User: What surface does this nanobody cover on its target, a DUF86 domain-containing protein from Hymenobacter?

Target sequence: MHIRDEVLFLQRCRSAYELGTIIHDETLSRAVVRSLEIIGEATKHVPLAWRDAYSQVQWKGIAGIRDRMIHHYFDIDFEIVAAVLENDLDTLGKTVALMLSELIDNPLHFS

Starting nanobody: EVQLVESGGGQVETGGSLRLSCQASGSISEFSALAWFRQRPGKEREFVATIFRSSGKTTYGSSVKGRFTISRDNAKSTVYLQMNSLKPEDTAVYYCYARRGFPGSWGQGTQVTVSS

Structure prediction before any mutation:
Amino acid sequence: MHIRDEVLFLQRCRSAYELGTIIHDETLSRAVVRSLEIIGEATKHVPLAWRDAYSQVQWKGIAGIRDRMIHHYFDIDFEIVAAVLENDLDTLGKTVALMLSELIDNPLHFS
Amino acid sequence: EVQLVESGGGQVETGGSLRLSCQASGSISEFSALAWFRQRPGKEREFVATIFRSSGKTTYGSSVKGRFTISRDNAKSTVYLQMNSLKPEDTAVYYCYARRGFPGSWGQGTQVTVSS
Repeated sequence: MHIRDEVLFLQRCRSAYELGTIIHDETLSRAVVRSLEIIGEATKHVPLAWRDAYSQVQWKGIAGIRDRMIHHYFDIDFEIVAAVLENDLDTLGKTVALMLSELIDNPLHFS
Repeated sequence: EVQLVESGGGQVETGGSLRLSCQASGSISEFSALAWFRQRPGKEREFVATIFRSSGKTTYGSSVKGRFTISRDNAKSTVYLQMNSLKPEDTAVYYCYARRGFPGSWGQGTQVTVSS
């Protein structure tokens, strides 16, 4: 649930603003970075069986996204932020939608 | 704090070209991103182009993609914007921008005027 909500927010940001605007605007970039951190933390709680079943998502990279984005003294690597918004976001969103559909249709599969 | 000074602005006819330069007072190799923004008459400042420090990867605003090219020369501490196929809607004050964290540093701007 949290992953889906954050992905939808990030997709709205990408739809409303050019990438260069997002990464160079302090308010937008702070919101985006926070959403990515929330996604990373929530990913750690996705069961291993689900991560194995939906291997199209780079789960390890997403779970470690804070370490990928944040360097020495909390210096943020905005190239990583831009790459995730461009390349990874839609696959994650589609996959989470499939996972939620499976939970609704097949709740006993969920454990 | 770094000082940024733009140059190369001026008046040019539609379809023409200009090359803007941005001279930094110190090394530009320490900034995570270098960028150009512009402010068109009656509009808010808008993103034009950025170049990232480590990869050299570039990203452009949708209205300038394919026509403008951002580049840098670290030895000269200079950022460039090559503007081709200029249109009257490209008329604006162009600002150089350098950022490691926030806030970034802005130049004073250079006027570009594209006549019909």

Expert: It covers two stretches of helix and loop, roughly the target's E18 to V33 and F74 to E86, where exposed hydrophobic side chains lie among acidic ones. Numbering is sequential along each chain, not an antibody scheme. All structures and binding outcomes here are computed, and none comes from an assay.

User: Taking the start as our template, the best design so far, how would binding shift with A35G, T50R and S54Y?

Expert: It would likely weaken sharply, and no reliable pose emerges. In the template, A35 and T50 touch the target's H24, T50 with a hydrogen bond, while S54 bonds to its E79. Arginine may crowd H24, but the three mutations cannot be separated.

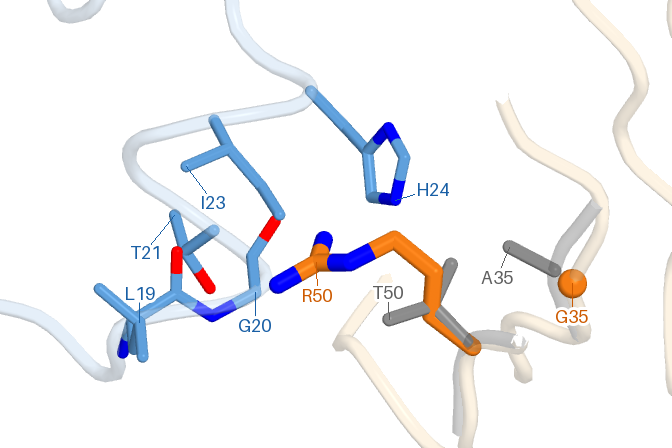
T50R and A35G laid onto the template's pose near L19, I23 and H24, with old side chains gray, new ones orange and target residues blue. These views use one predicted model apiece and draw its polar contacts as dashes; a bond that most other predictions lack is treated as absent in the text.

User: What would you anticipate from T59V with P103S?

Expert: A predicted improvement, so this becomes the template. Valine keeps threonine's contact with the target's L19 and plausibly suits that greasy neighbor better. Position 103 makes no steady contact either way. Elsewhere, the binder's R53 gains a salt bridge to the target's D75, and F102 leaves its H24 and D25. Either mutation could be responsible.

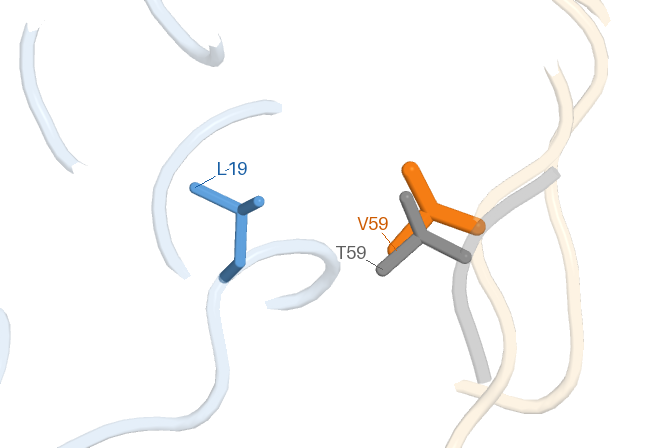
T59V beside the target's L19.

User: Is binding gained or reduced with F52M?

Expert: Reduced, by prediction. This CDR2 phenylalanine rests against the target's I23, F78 and E79, whereas methionine retains only E79. A broad ring apparently fills this hydrophobic patch better than a flexible chain.

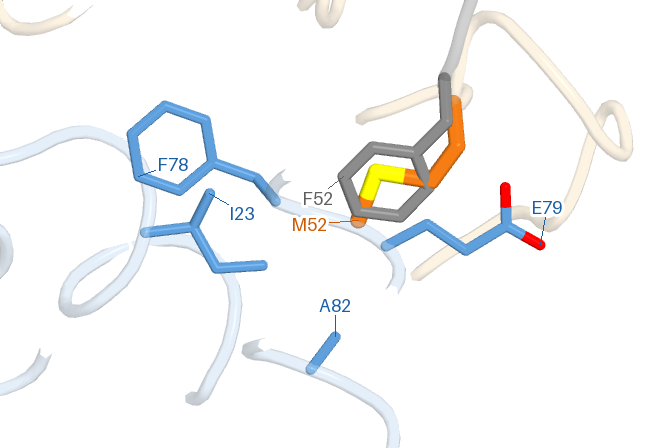
F52M with the target's I23, F78, E79 and A82.

User: What would you expect from A35H and R100Y?

Expert: Expect much weaker binding, with no dependable pose. The binder's A35 lies against the target's H24, while R100 has no steady partner. Histidine may be too bulky at 35, though neither mutation is isolated.

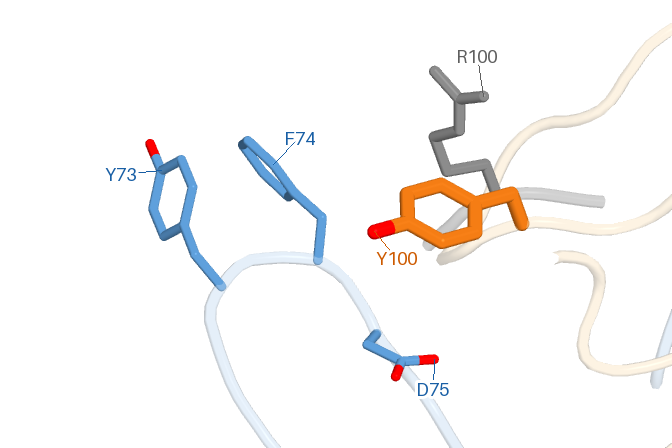
R100Y near the target's Y73, F74 and D75.

User: Would F52H, S54H and S55T make a stronger or weaker binder?

Expert: Far weaker in the prediction, which cannot place the variant confidently. It makes the hydrophobic ring at 52 polar and replaces both serines that hydrogen-bond to the target's E79. Either disruption could matter.

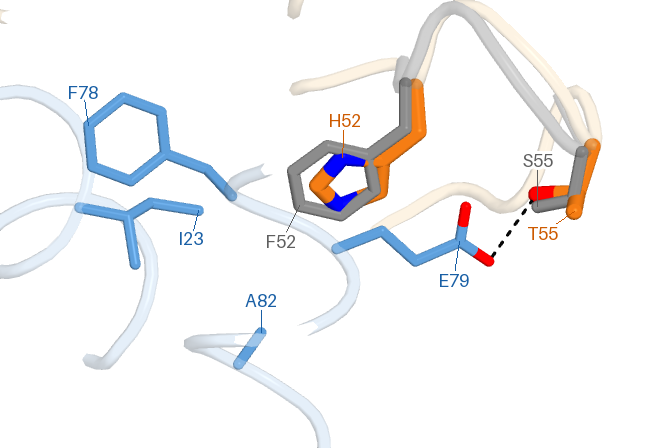
F52H and S55T near the target's I23, F78, E79 and A82.

User: Does a variant with F52N, R53H and F102D weaken or strengthen the association?

Expert: It is predicted to weaken it greatly, leaving no trustworthy pose. The template's F102 sits against the target's S29, R30, V33, I76 and F78, where aspartate would probably bury a charge. The ring at 52 and the arginine pairing with the target's D75 also go, so the cause is unresolved.

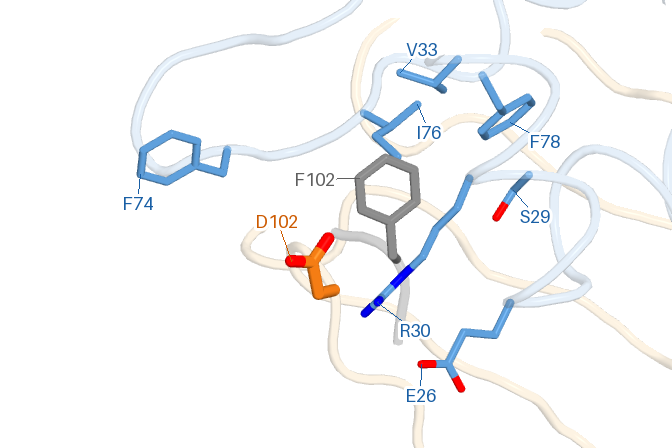
F102D amid the target's S29, R30, V33, I76 and F78.

User: How would binding shift with R100M?

Expert: It would probably not shift, and the template stays. Neither side chain at this CDR3 position touches the target steadily, so the charge seems dispensable.

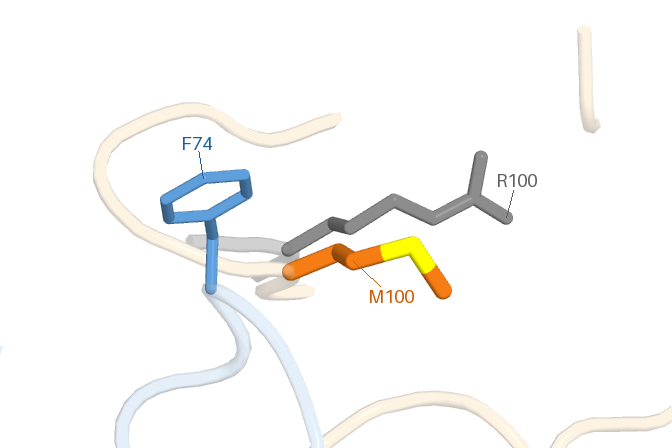
R100M near the target's F74.

User: What outcome would you anticipate for R99K?

Expert: A computed improvement, and it is carried forward. Arginine hydrogen-bonds to the target's S29 and the backbone of I23 and H24. Lysine keeps only the I23 bond, but adds packing against I23 to that against H24 and F78. Its slimmer tip may fit better while still donating a hydrogen bond.

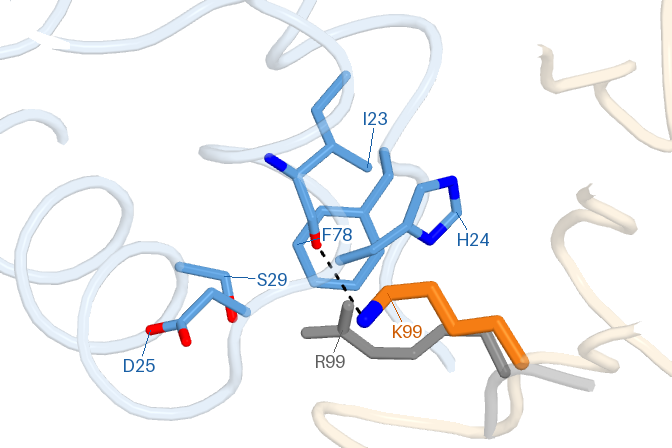
R99K among the target's I23, H24, S29 and F78.

User: Is binding gained or reduced with R53K, S55G and S103A?

Expert: Neither; predicted binding holds, and the template stays. Lysine loses the salt bridge to the target's D75, glycine keeps only the backbone bond to its E79, and position 103 still just grazes its E26. The lost links appear expendable, unless the mutations offset one another.

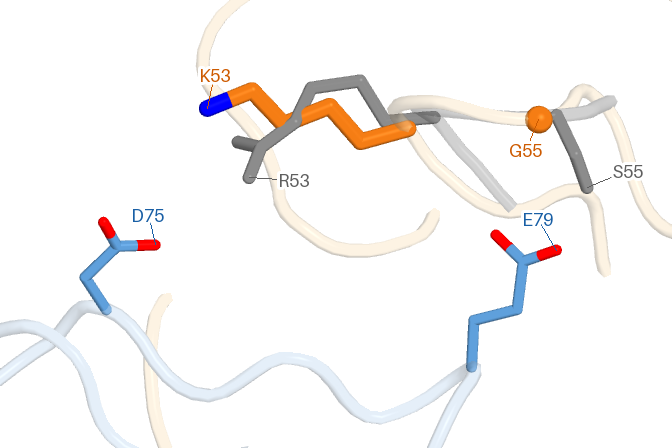
S55G and R53K near the target's D75 and E79.

User: What would you expect from S32N?

Expert: Expect roughly unchanged binding, so it is not kept. This CDR1 serine only brushes the target, while asparagine hydrogen-bonds to its D75 and I76 backbone and touches F78. The new bonds may merely replace bonds to water.

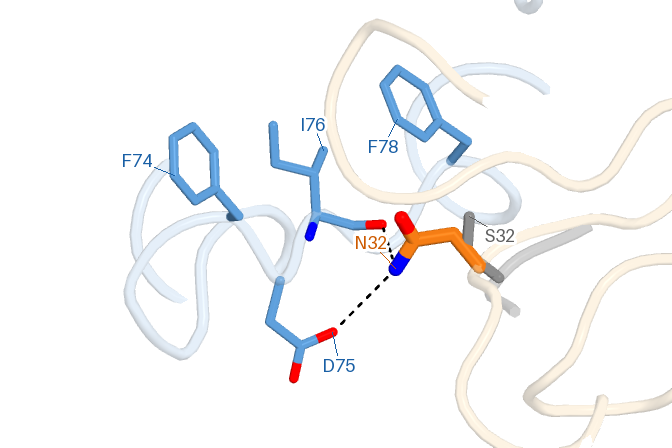
S32N beside the target's D75, I76 and F78.

User: Would K57G, Y97H and F102Y give a stronger or weaker binder?

Expert: Stronger, as modelled, and all three enter the template. H97 keeps tyrosine's packing against the target's H24 and adds a hydrogen bond to it. G57 gives up a salt bridge to the target's E86, and Y102 touches the same residues as phenylalanine. The binder's S32 and K99 gain bonds to the target's I76 backbone and S29, respectively, while F47 loses its H24 contact. The H97 bond is a plausible contributor, but is not isolated.

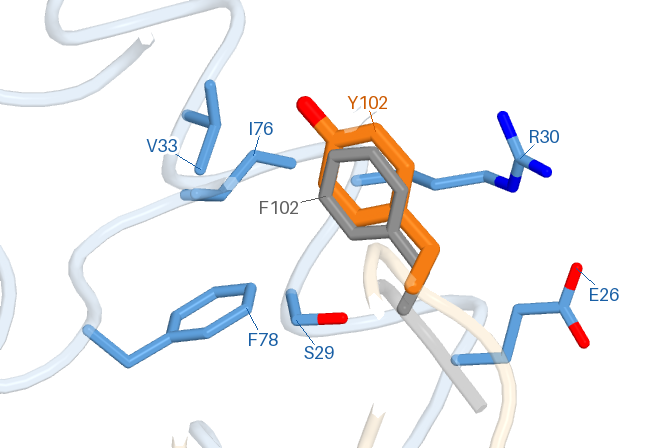
F102Y against the target's S29, R30, V33, I76 and F78.

User: Do S32N, S54R and Y102F weaken or strengthen the association?

Expert: Neither, by prediction, so the template stands. N32 adds a bond to the target's D75. R54 trades serine's hydrogen bonds to the target's D77 and E79 for contact with both and a salt bridge to D77. F102 preserves the ring's contacts.

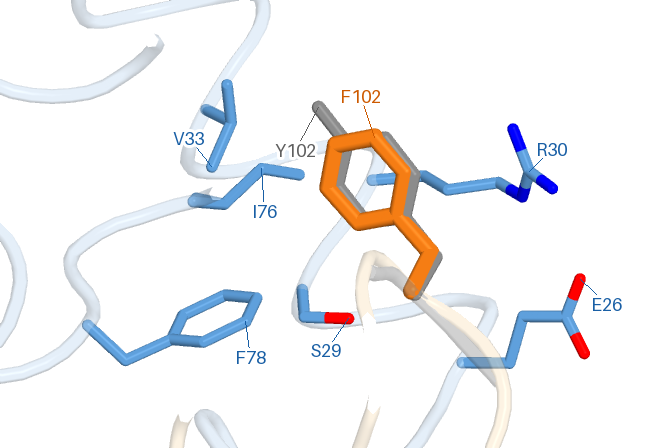
Y102F near the target's R30, V33, I76 and F78.

User: How would binding shift with just S32N and Y102F?

Expert: It would probably stay level, and neither is adopted. N32 keeps the bond to the target's I76 backbone and adds contact with F78, while either ring at 102 covers the same patch. The tyrosine hydroxyl seems to contribute little.

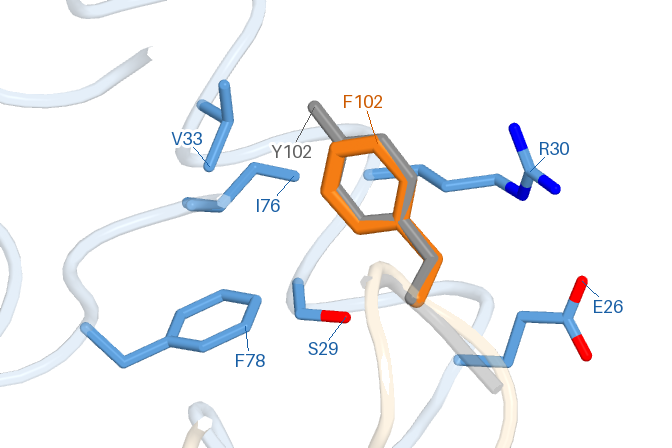
Y102F beside the target's S29, V33, I76 and F78.

User: What would you anticipate from S32N, S54R and G104P?

Expert: A predicted decline. N32 bonds to the target's D75, R54 forms salt bridges with its D77 and E79, and P104 newly touches its E26. However, the binder's K99 loses its bond to the target's I23 backbone. Proline is the suspect, since the other two are tolerated together in an earlier variant.

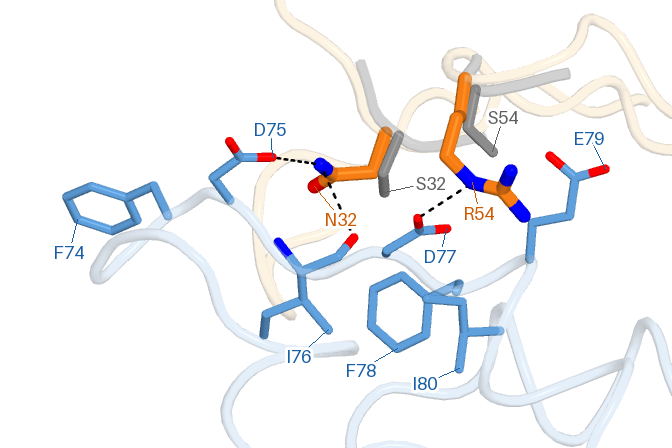
S32N and S54R near the target's D75, I76, D77 and E79.

User: Is binding gained or reduced with K99L?

Expert: Greatly reduced, the prediction says, with no credible pose. Lysine bonds to the target's I23 backbone and S29 while lying against H24 and F78. Leucine is branched and cannot donate those bonds, so hydrophobicity alone seems insufficient.

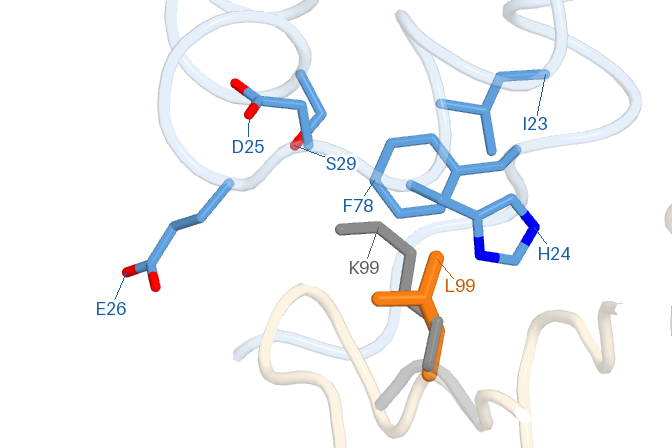
K99L laid onto the template's pose near the target's I23, H24, S29 and F78.

User: What would you expect from G104P alone?

Expert: Expect weaker binding. Glycine has no steady contact, proline just skims the target's E26, and the binder's S54 loses its bond to the target's D77. Those contacts explain little; proline may restrict a backbone shape that CDR3 needs.

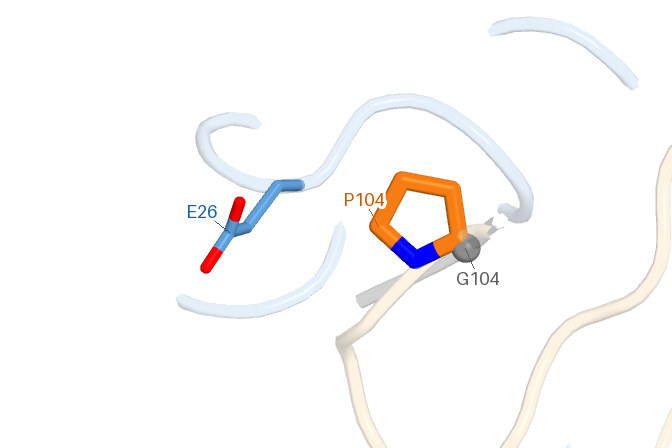
G104P near the target's E26.

User: Would S54R alone make a stronger or weaker binder?

Expert: Neither; it is predicted to be comparable and is not kept. Salt bridges replace serine's hydrogen bonds to the target's D77 and E79. The cost of desolvating and ordering arginine may cancel the attraction.

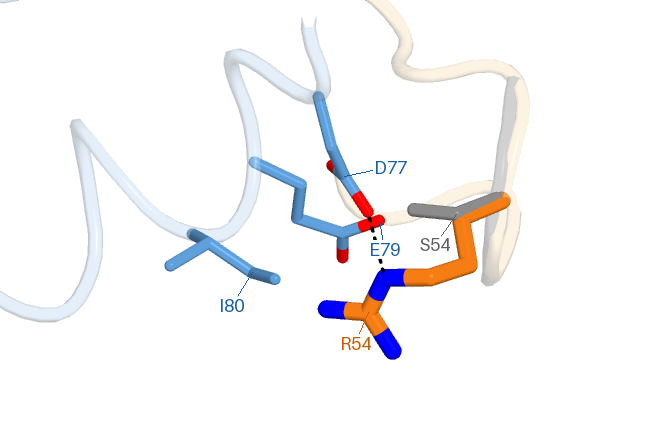
S54R beside the target's D77 and E79.

User: Do F52S and Y102H weaken or strengthen the association?

Expert: They weaken it greatly in the prediction. S52 hydrogen-bonds to the target's E79 but abandons I23, F78 and A82. H102 bonds to the target's S29 and R30 backbone but also loses F78. Polar bonds apparently cannot replace this hydrophobic packing, though each mutation's share is unknown.

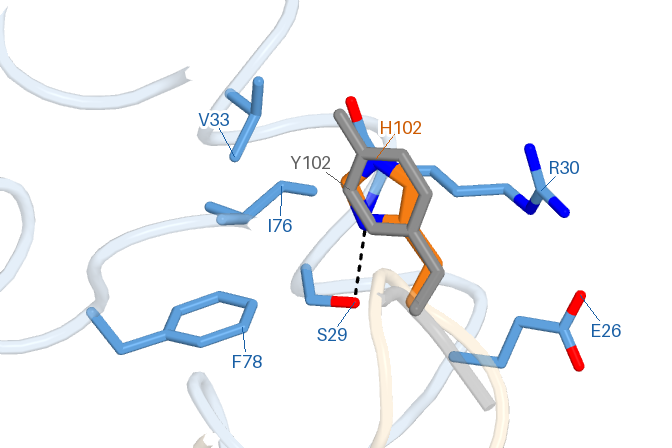
Y102H among the target's S29, R30, V33, I76 and F78.

User: Which design comes out best, and what does this target want?

Expert: The best carries K57G, T59V, Y97H, R99K, F102Y and P103S. It is predicted to bind far better than the start, with moderate confidence in its interface.

Final sequence: EVQLVESGGGQVETGGSLRLSCQASGSISEFSALAWFRQRPGKEREFVATIFRSSGGTVYGSSVKGRFTISRDNAKSTVYLQMNSLKPEDTAVYYCHAKRGYSGSWGQGTQVTVSS

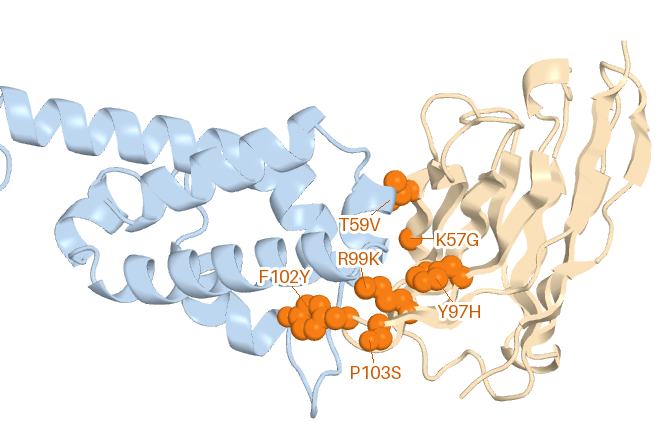
The final complex, with the target pale blue, the binder pale orange and side chains that differ from the start as orange spheres.

The predictions favor hydrophobic rings on the target's patch around F78: phenylalanine at binder position 52, and phenylalanine or tyrosine at 102. At 99 they favor lysine, which combines packing with hydrogen bonds to the target's I23 backbone and S29. The target's H24 is met by the binder's small A35 and T50 and by H97, and its L19 by V59, although H97 and V59 are supported only in combinations.

Binder positions 32, 54 and 100 tolerate some change, but extra polar contacts to the target's acidic D75, D77 and E79 bring no predicted gain. The predictions argue against methionine at 52, leucine at 99 and proline at 104. Less certainly, since these come from combined mutations, they also disfavor polar replacements for the two rings and added bulk beside the target's H24.